# Reading a Binding Interface: Substitutions in a Minibinder Against a NADAR Domain Protein

The target in these notes is a bacterial NADAR domain-containing protein, of which the chain below may be a single domain. The binder is a minibinder of 81 residues, built largely from strands.

Target sequence: MSPWRDRVTIYFYLPRDEWGFLSNFSPHGVALDGTYWPTVEHFFQAAKFTETDPAHAVRIQRAHKPKDAARLGRDRGHPLRCDWEEVKDDVMRRGVRCKFETHDELRRALLDTGDAELVEASPTDFYWGCGNDGSGLNRLGLILMEVRAALRATPAVESPVDPSDGRLTPKGRRH

Starting design: MPRREPSVELEWDEDFDVLAVYIRDRRGRRYTLYVFRNGALILASGRRFTIEGNRVTLRLGDVETIDVDPRRRRVRVRFRR

In silico complex, binder last:
């Protein structure tokens, strides 16, 4: 409607592209619930089964690619936790927050998106992404923007720069 | 006023079932366009739209038109002179 709006929308999809670090498939591991997960996607899909089918959760954790974790997580032959629909946004939020808190370069990249709207460009996912007609709920994008706001309010504490020492945070090492 | 040759690189991504279209115009500006099998067309830092017919006109630097055939995984980009 208004072509002069200063708000930018970022559509993300392929992990290897400029905005691909926003994807749950990006190769950035997270440590959650006492376990290491190769991507947020591995964590999210396995969370469906950790109590109801622990062996299947381990198969998901060990999947070589996040697309395999996703396939295994959608396998109807394994019982989901009964409250999945009630908790899935919280599970996604935990995974996404951990990813951007763990990886300083991603924290900075996410903050550098400013106030841009973030949208997962999935033509088939109407809950997490935009869907094929743009009517999708984009819950992943909303969670990413929520995490962005929280990180902006809470400075990174893992590698503070000593004001008297010129050394930088891990992402700011003399590069 | 020397300018680079514009370019288009197409890459089929098997895992995501998407045709990625990487466009560089004569001024070196880069655009990424995702073409989905269902006909959706998304510019990575811009706009979402659906193709009506097989041609879309976009204002992307020197790009004049983009013709898309998602089923055959073909894209043709015409640049302004």

Every structure here is a model, and every verdict on binding comes from a score computed on the predicted interface, not from a laboratory measurement.

In its modelled pose, the starting design met the target through three kinds of contact. The first was charge. Binder residues Glu11 and Asp13, on strand 1, formed salt bridges with target Arg16, and Asp15, in the loop that follows, paired with target Lys65 and Lys67. The second was hydrophobic and aromatic packing. Binder Phe16 sat among target Tyr13, Leu14, Pro15 and Phe25, with binder Val18 beside it on Tyr13 and Leu14. Binder Tyr34 covered Tyr13 and Leu14 and hydrogen-bonded to target Asp17, as did binder Tyr22. Farther along, binder Phe36 lay against target Tyr13 and Pro123, and Ile42 against Tyr11 and Ala121. The third was backbone pairing: binder Ala44 with target Tyr11, and binder Gly46 with target Thr9. Binder Arg48 closed the far edge, against Tyr11 and Gly134.

Each variant below was built on the best design so far, called the template. Try to predict each result from the heading before reading on.

## Asparagine 38 to glutamate

The asparagine 38 to glutamate variant showed improved predicted binding to the target, and it became the new template. Residue 38 lies in a binder loop at the rim of the interface. Asn38 had only grazed target Pro123 and Asn132; Glu38 made equally light contact with Pro123 and Thr124. The substitution added a negative charge, but contacts this slight do not explain the gain.

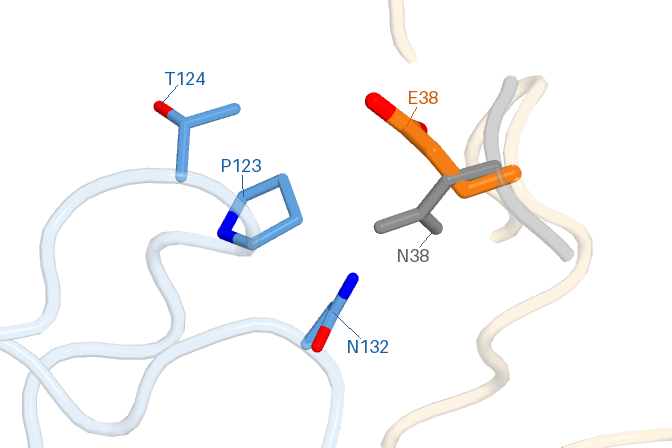
Asparagine 38 to glutamate, with the old side chain in gray, the new one in orange and target residues Pro123, Thr124 and Asn132 in blue. Each close-up shows one of several predicted models, with close polar atoms joined by dashes; some don't hold up in repeat predictions, and the text doesn't count them.

## Phenylalanine 16 to proline

In our computational screen, phenylalanine 16 to proline was predicted to weaken binding severely, and the template stood. Phe16 had filled a pocket-like cluster of target Tyr13, Leu14, Pro15 and Phe25 from its place in the loop after strand 1. With proline there, the model no longer placed the binder with confidence, so no new contacts can be read. The likely reason is the loss of a large hydrophobic side chain that proline is too small to replace.

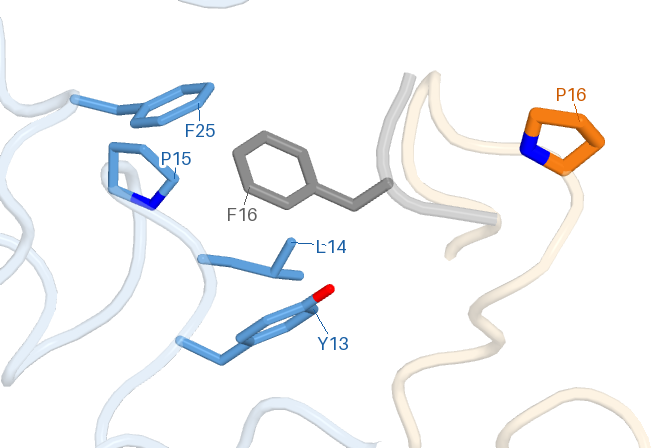
Phenylalanine 16 to proline, the variant laid onto the earlier design's pose, with target residues Tyr13, Leu14, Pro15 and Phe25.

## Aspartate 13 to glutamate, tyrosine 22 to proline and glutamate 38 to lysine

This triple substitution yielded a binder predicted to grip the target far less firmly than the template, which was kept. Three sites changed at once. Asp13 had held a salt bridge to target Arg16 and touched Leu14, Tyr22 had hydrogen-bonded to target Asp17, and Glu38 had brushed Pro123 and Thr124. The variant had no trustworthy pose. Proline is a poor fit for a strand such as the one carrying residue 22, which may have contributed, but the three effects cannot be separated.

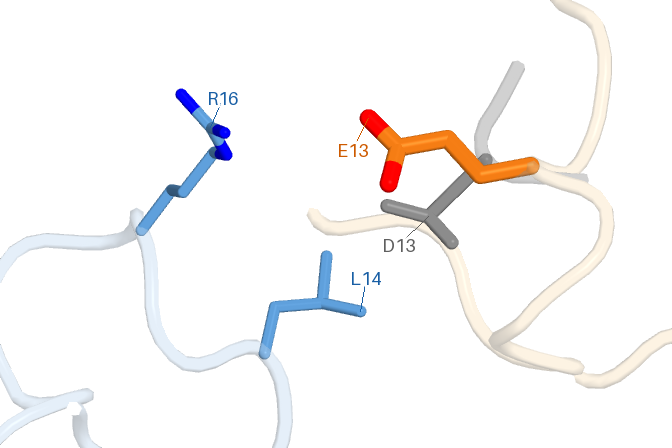
Aspartate 13 to glutamate, one of the three substitutions, with target residues Leu14 and Arg16.

## Leucine 60 to aspartate

For leucine 60 to aspartate, predicted binding held steady against the template, and the substitution was not carried forward. Residue 60 sits in a binder loop and had no lasting contact with the target either before or after. Small changes appeared elsewhere: binder Tyr22 gained a hydrogen bond to target Arg16, while the side chain of binder Arg48 lost one to the backbone of Asn132. A site this detached from the interface would be expected to matter little.

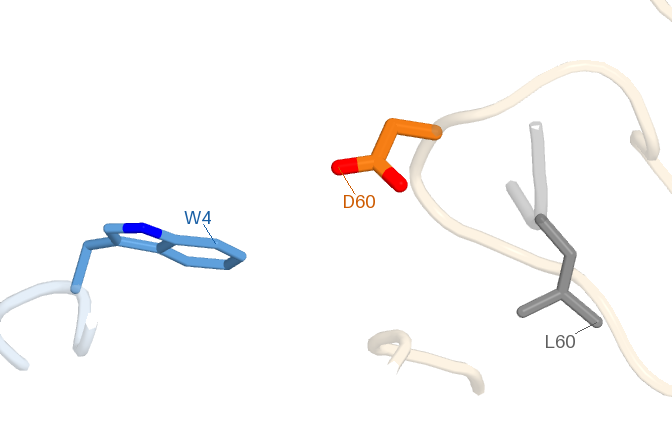
Leucine 60 to aspartate, the old binder laid onto the new pose, with target residue Trp4.

## Valine 18 to isoleucine, alanine 40 to serine and alanine 44 to glycine

This variant was predicted to bind the target much less tightly than the template, which stayed in place. Val18, on strand 2, had packed against target Tyr13 and Leu14. On strand 4, Ala40 had lightly touched Asn132, and Ala44 had paired backbone to backbone with Tyr11. None of these contacts could be followed into the variant, whose pose was unreliable. Glycine is more flexible than alanine and might have loosened strand 4, but the combination does not show which substitution did the harm.

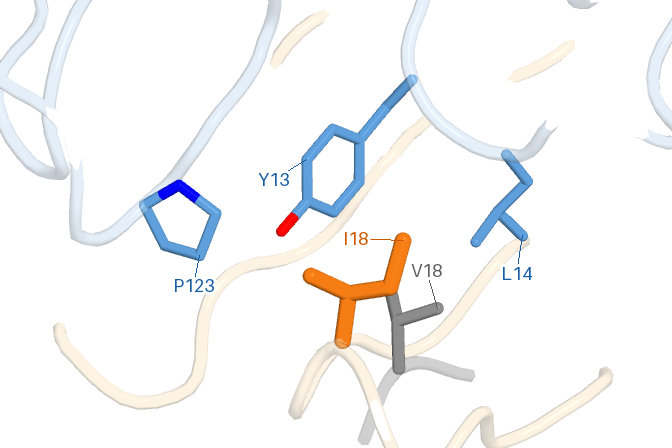
Valine 18 to isoleucine, one of the three substitutions, with target residues Tyr13, Leu14 and Pro123.

## Phenylalanine 16 to alanine

Against the template, the phenylalanine 16 to alanine variant lost heavily on predicted affinity, and it was set aside. This was the same loop position tested earlier with proline, facing target Tyr13, Leu14, Pro15 and Phe25. Again the model gave no dependable placement. Alanine lacks proline's rigid ring but is also small, so the shared result suggests that side-chain bulk is what this site needs.

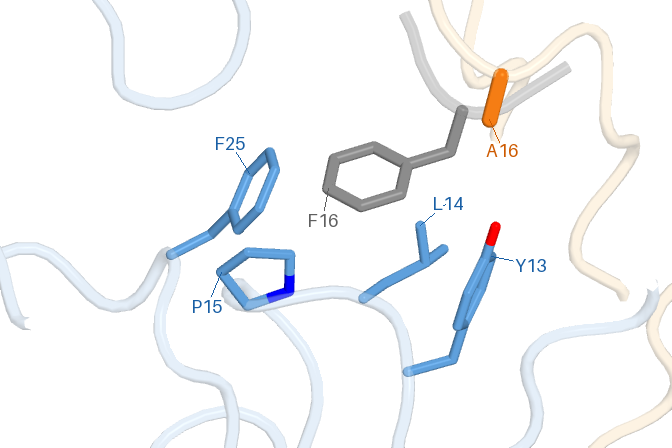
Phenylalanine 16 to alanine, the variant laid onto the earlier design's pose, with target residues Tyr13, Leu14, Pro15 and Phe25.

## Aspartate 15 to leucine

The aspartate 15 to leucine variant showed reduced predicted binding to the target, and the template was retained. Asp15 had formed salt bridges with target Lys65 and Lys67 while also lying against Lys67. Leu15 kept only the packing on Lys67. The simplest inference is that an uncharged side chain cannot satisfy two lysines, and that greasy contact does not make up for it.

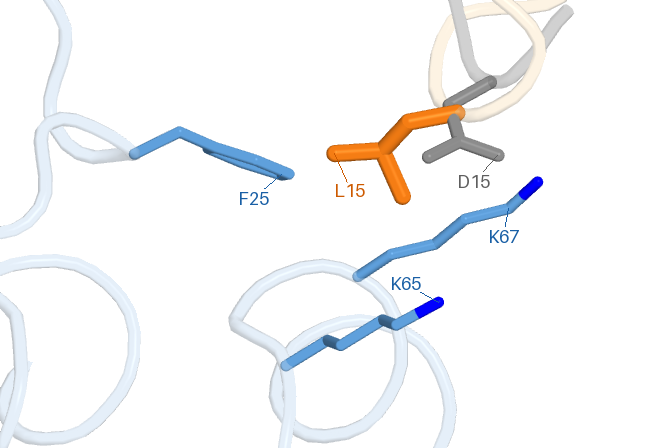
Aspartate 15 to leucine, with target residues Phe25, Lys65 and Lys67.

## Phenylalanine 16 to leucine, phenylalanine 36 to lysine and leucine 41 to valine

In our computational screen, this combination was predicted to strengthen binding, and it became the template. Leu16 still packed on target Tyr13, Leu14 and Phe25, giving up only Pro15. On strand 3, Phe36 had rested on Tyr13 and Pro123; Lys36 lay along Pro123 and Thr124 instead. On strand 4, Leu41 had made no steady contact, whereas Val41 grazed Pro123 and Asn132. Binder Glu14 also took over from Asp15 the salt bridge to Lys67. Leucine probably succeeded where alanine failed because it is still large and hydrophobic, but the gain belongs to the set, not to any one member.

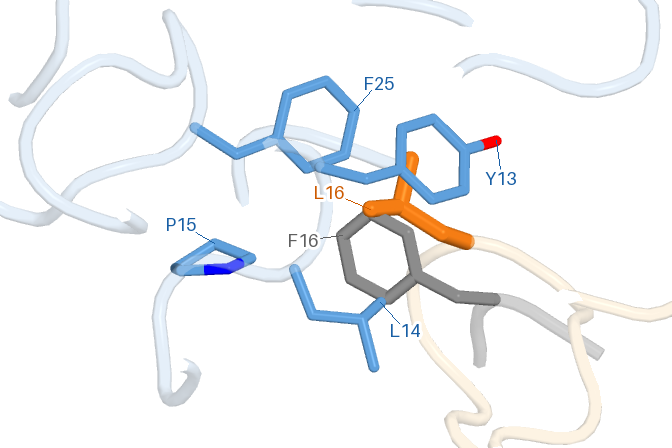
Phenylalanine 16 to leucine, one of the three substitutions, with target residues Tyr13, Leu14, Pro15 and Phe25.

## Glutamate 11 to glutamine, tyrosine 22 to tryptophan and tyrosine 34 to glutamine

This triple substitution yielded a binder that, by prediction, gripped the target far less firmly than the template, which was kept. Glu11 had paired with target Arg16. Tyr22 and Tyr34 had both hydrogen-bonded to target Asp17, and Tyr34 had also packed on Tyr13, Leu14, Ala121 and Pro123. The new pose was too uncertain to read. Glutamine at 11 removes the charge that faced Arg16, a plausible cost, though one of three possible ones.

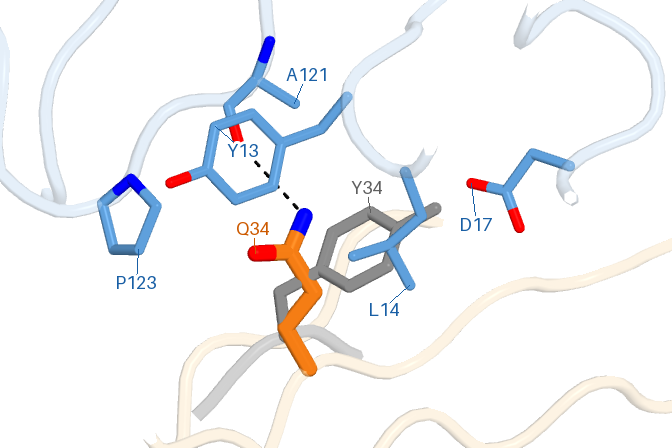
Tyrosine 34 to glutamine, one of the three substitutions, with target residues Tyr13, Leu14, Asp17, Ala121 and Pro123.

## Lysine 36 to arginine

For lysine 36 to arginine, predicted binding deteriorated sharply against the template, so lysine stayed. On strand 3, Arg36 packed on the same target residues as Lys36 had, Pro123 and Thr124, and kept the positive charge. The one recorded loss was at a distance: the salt bridge between binder Glu14 and target Lys67. That may have contributed, but the contacts do not account for so large a drop.

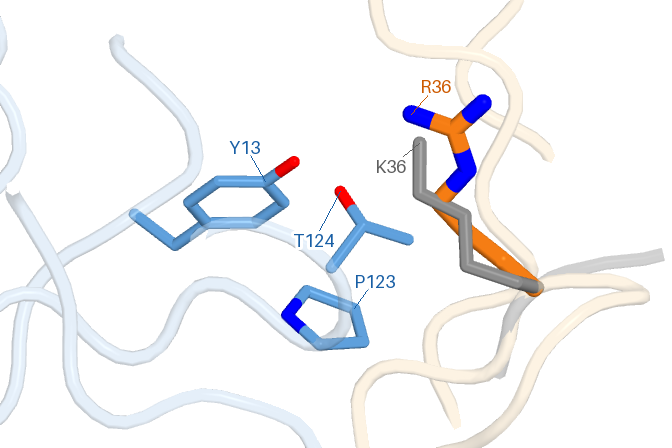
Lysine 36 to arginine, with target residues Tyr13, Pro123 and Thr124.

## Alanine 40 to lysine

The alanine 40 to lysine variant was predicted to bind the target much less tightly than the template, which stood. Ala40, on strand 4, had packed against target Pro123. With lysine there, no reliable pose emerged. A long, charged side chain probably does not fit where a small one had lain close to a proline.

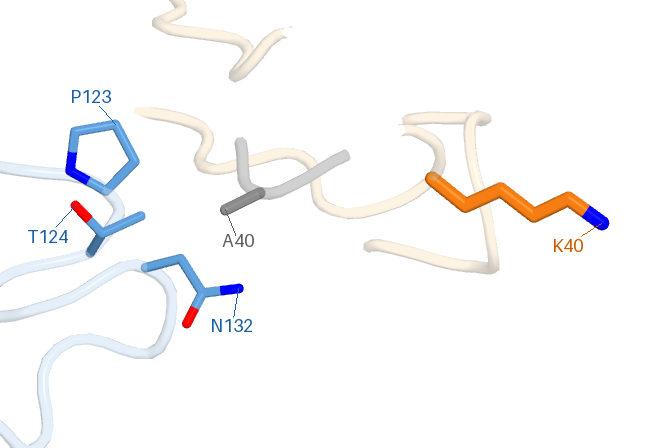
Alanine 40 to lysine, the variant laid onto the earlier design's pose, with target residues Pro123, Thr124 and Asn132.

## Tyrosine 34 to asparagine

Against the template, the tyrosine 34 to asparagine variant lost heavily on predicted affinity and was not kept. Tyr34, on strand 3, had packed on target Tyr13, Leu14, Ala121 and Pro123 while hydrogen-bonding to Asp17. Asn34 held on to Tyr13 alone. Asparagine is polar but small and not aromatic, so it probably could not cover the same surface. Here the position was tested by itself, which the earlier glutamine combination did not allow.

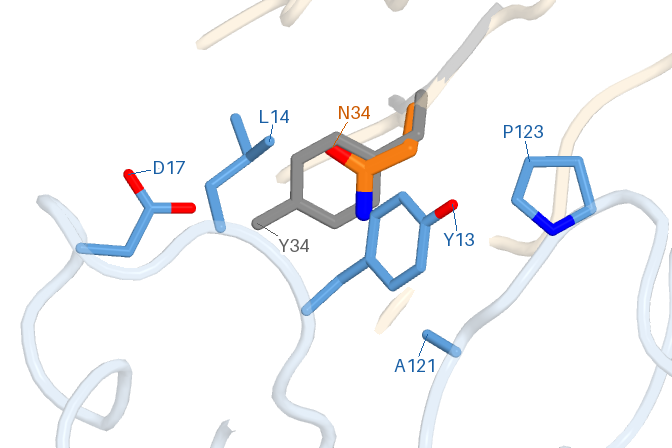
Tyrosine 34 to asparagine, with target residues Tyr13, Leu14, Asp17, Ala121 and Pro123.

## Alanine 44 to glutamate

The alanine 44 to glutamate variant showed reduced predicted binding to the target, and the template was unchanged. Ala44, on strand 4, had sat lightly against target Tyr11 and Ala121. Glu44 made no steady contact. A larger, charged side chain is likely a poor match for this close, mostly nonpolar spot.

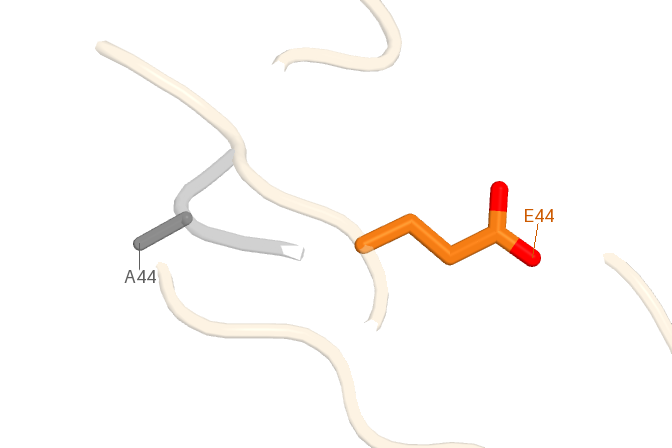
Alanine 44 to glutamate, the old binder laid onto the new pose, with no target residue close enough to be drawn.

## Isoleucine 42 to methionine

In our computational screen, isoleucine 42 to methionine was predicted to weaken binding, and isoleucine was retained. Ile42, on strand 4, had packed on target Ala121 and Pro123. Met42 reached more of the target, adding Tyr11, Ser122, Cys130 and Asn132, and the backbone of binder Gly46 gained a hydrogen bond to Tyr11. The salt bridge between binder Glu14 and target Lys67 disappeared. Methionine's flexibility may carry a cost, but the contacts alone would not have foretold this result: more contact is not always better.

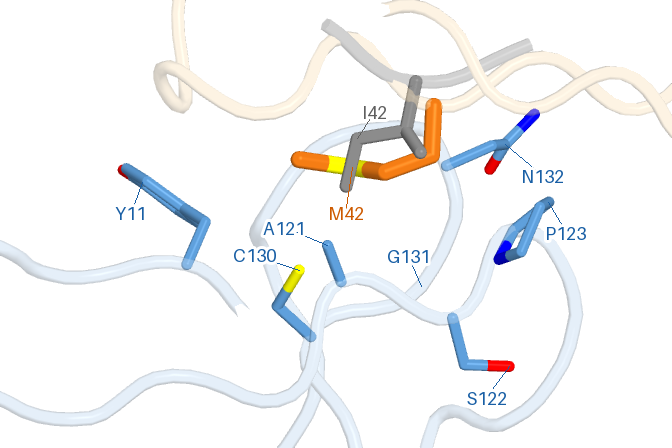
Isoleucine 42 to methionine, with target residues Tyr11, Ala121, Ser122, Pro123, Cys130, Gly131 and Asn132.

## Valine 41 to histidine

Valine 41 to histidine yielded a binder predicted to grip the target far less firmly than the template, which was kept. Val41, on strand 4, had only skimmed target Pro123 and Asn132. In the variant the whole pose shifted, His41 had no steady contact, and the salt bridge between binder Glu14 and target Lys67 was lost. Histidine is bulkier and more polar than valine, which may be why it was not accommodated.

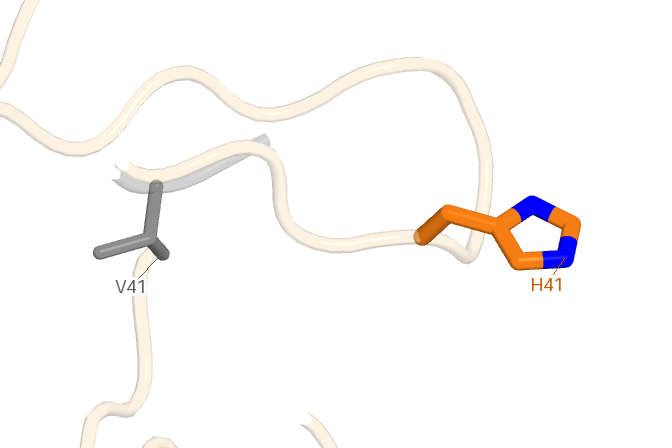
Valine 41 to histidine, the old binder laid onto the new pose, with no target residue close enough to be drawn.

## Glutamate 14 to aspartate, leucine 16 to isoleucine and isoleucine 42 to alanine

For this combination, predicted binding held steady against the template, and it was not adopted. Glu14 had formed a salt bridge with target Lys67; Asp14 met the same lysine through a backbone hydrogen bond. Ile16 packed on Tyr13, Leu14 and Phe25 as Leu16 had, and reached Pro15 as well. Ala42 kept contact with Ala121 and Pro123. These are conservative changes in charge or hydrophobic character, which fits the level result, though gains and losses could also have cancelled.

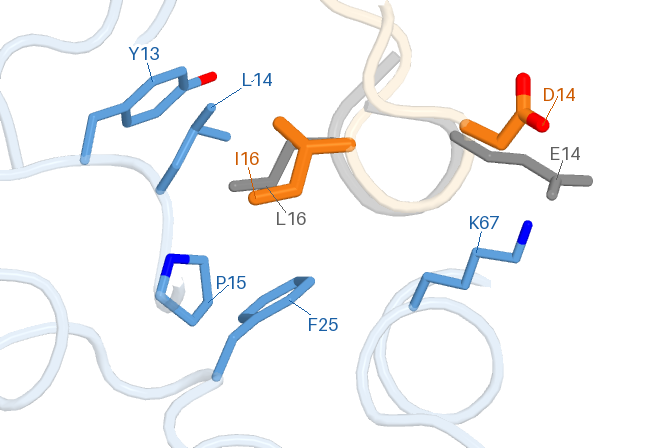
Leucine 16 to isoleucine and glutamate 14 to aspartate, with target residues Tyr13, Leu14, Pro15, Phe25 and Lys67.

## Tryptophan 12 to tyrosine

The tryptophan 12 to tyrosine variant was predicted to bind the target more tightly than the template, and it took over that role. Residue 12 lies on strand 1, between the two acids that face target Arg16. Trp12 had just brushed Arg16, and Tyr12 made no steady contact at all. The improvement therefore has no visible source in the contacts.

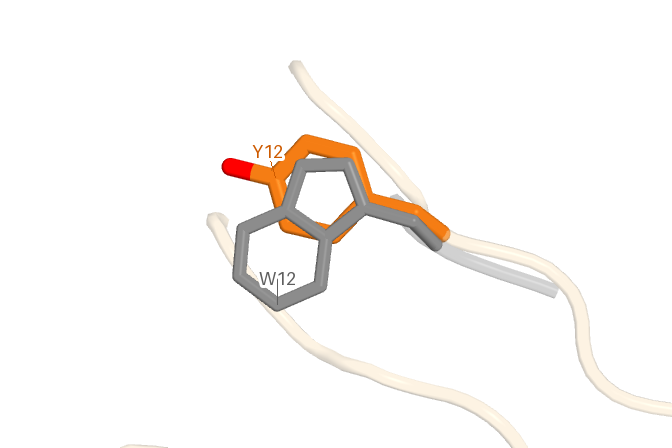
Tryptophan 12 to tyrosine, with no target residue close enough to be drawn.

## Glutamate 14 to tyrosine, leucine 43 to valine and valine 68 to isoleucine

Against the template, this variant lost heavily on predicted affinity, and the template remained. Glu14 had held its salt bridge to target Lys67, while Tyr14 barely met that lysine; binder Asp15 formed a salt bridge to it instead. Val43 still packed on Tyr11, as Leu43 had, and residue 68 lacked steady contact throughout. Losing the negative charge at 14 is the clearest change, but the combination leaves its share unproven.

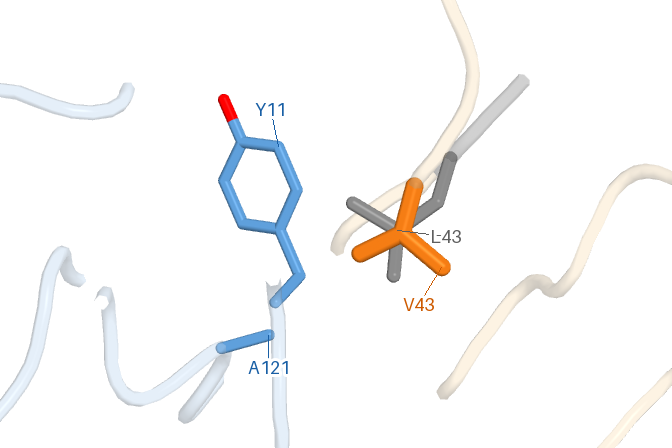
Leucine 43 to valine, one of the three substitutions, with target residues Tyr11 and Ala121.

## The best design

The best design was therefore the tryptophan 12 to tyrosine variant, which also carried Glu38, Leu16, Lys36 and Val41. It was predicted to bind far better than the starting design, with a confidently modelled interface.

Final design: MPRREPSVELEYDEDLDVLAVYIRDRRGRRYTLYVKREGAVILASGRRFTIEGNRVTLRLGDVETIDVDPRRRRVRVRFRR

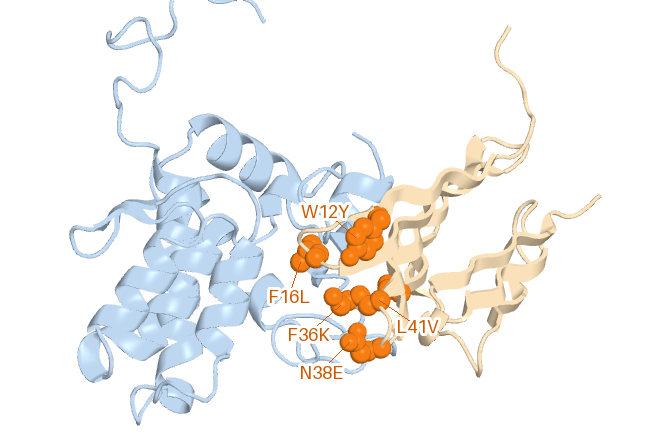
The whole final complex, with the target in pale blue, the binder in pale orange and the side chains that differ from the start as orange spheres.

## What this target wants from a binder

The predictions favor acids facing the target's basic residues. In the final model, binder Glu11 and Asp13 paired with Arg16, Glu14 with Lys67 and Asp15 with Lys65. Only position 15 was tested alone, and there leucine was predicted to be worse.

Position 16 favors a sizeable hydrophobic side chain against target Tyr13, Leu14 and Phe25. Proline and alanine each failed alone, while leucine and isoleucine were tolerated within combinations. Position 34 favors tyrosine, which offers both aromatic cover and a hydrogen bond to Asp17; asparagine alone was much worse.

Along strand 4, near target Tyr11, Ala121 and Pro123, the predictions favor compact, uncharged residues: alanine at 40 and 44, valine at 41 and isoleucine at 42. Lysine at 40, histidine at 41 and glutamate at 44 are best avoided, and methionine at 42 was also worse despite its wider contacts. At position 36, lysine is favored over arginine, for reasons the contacts leave open.

Finally, glutamate at 38 and tyrosine at 12 each helped alone in the predictions without a clear contact to explain it. Such positions are worth testing even when the model shows little there.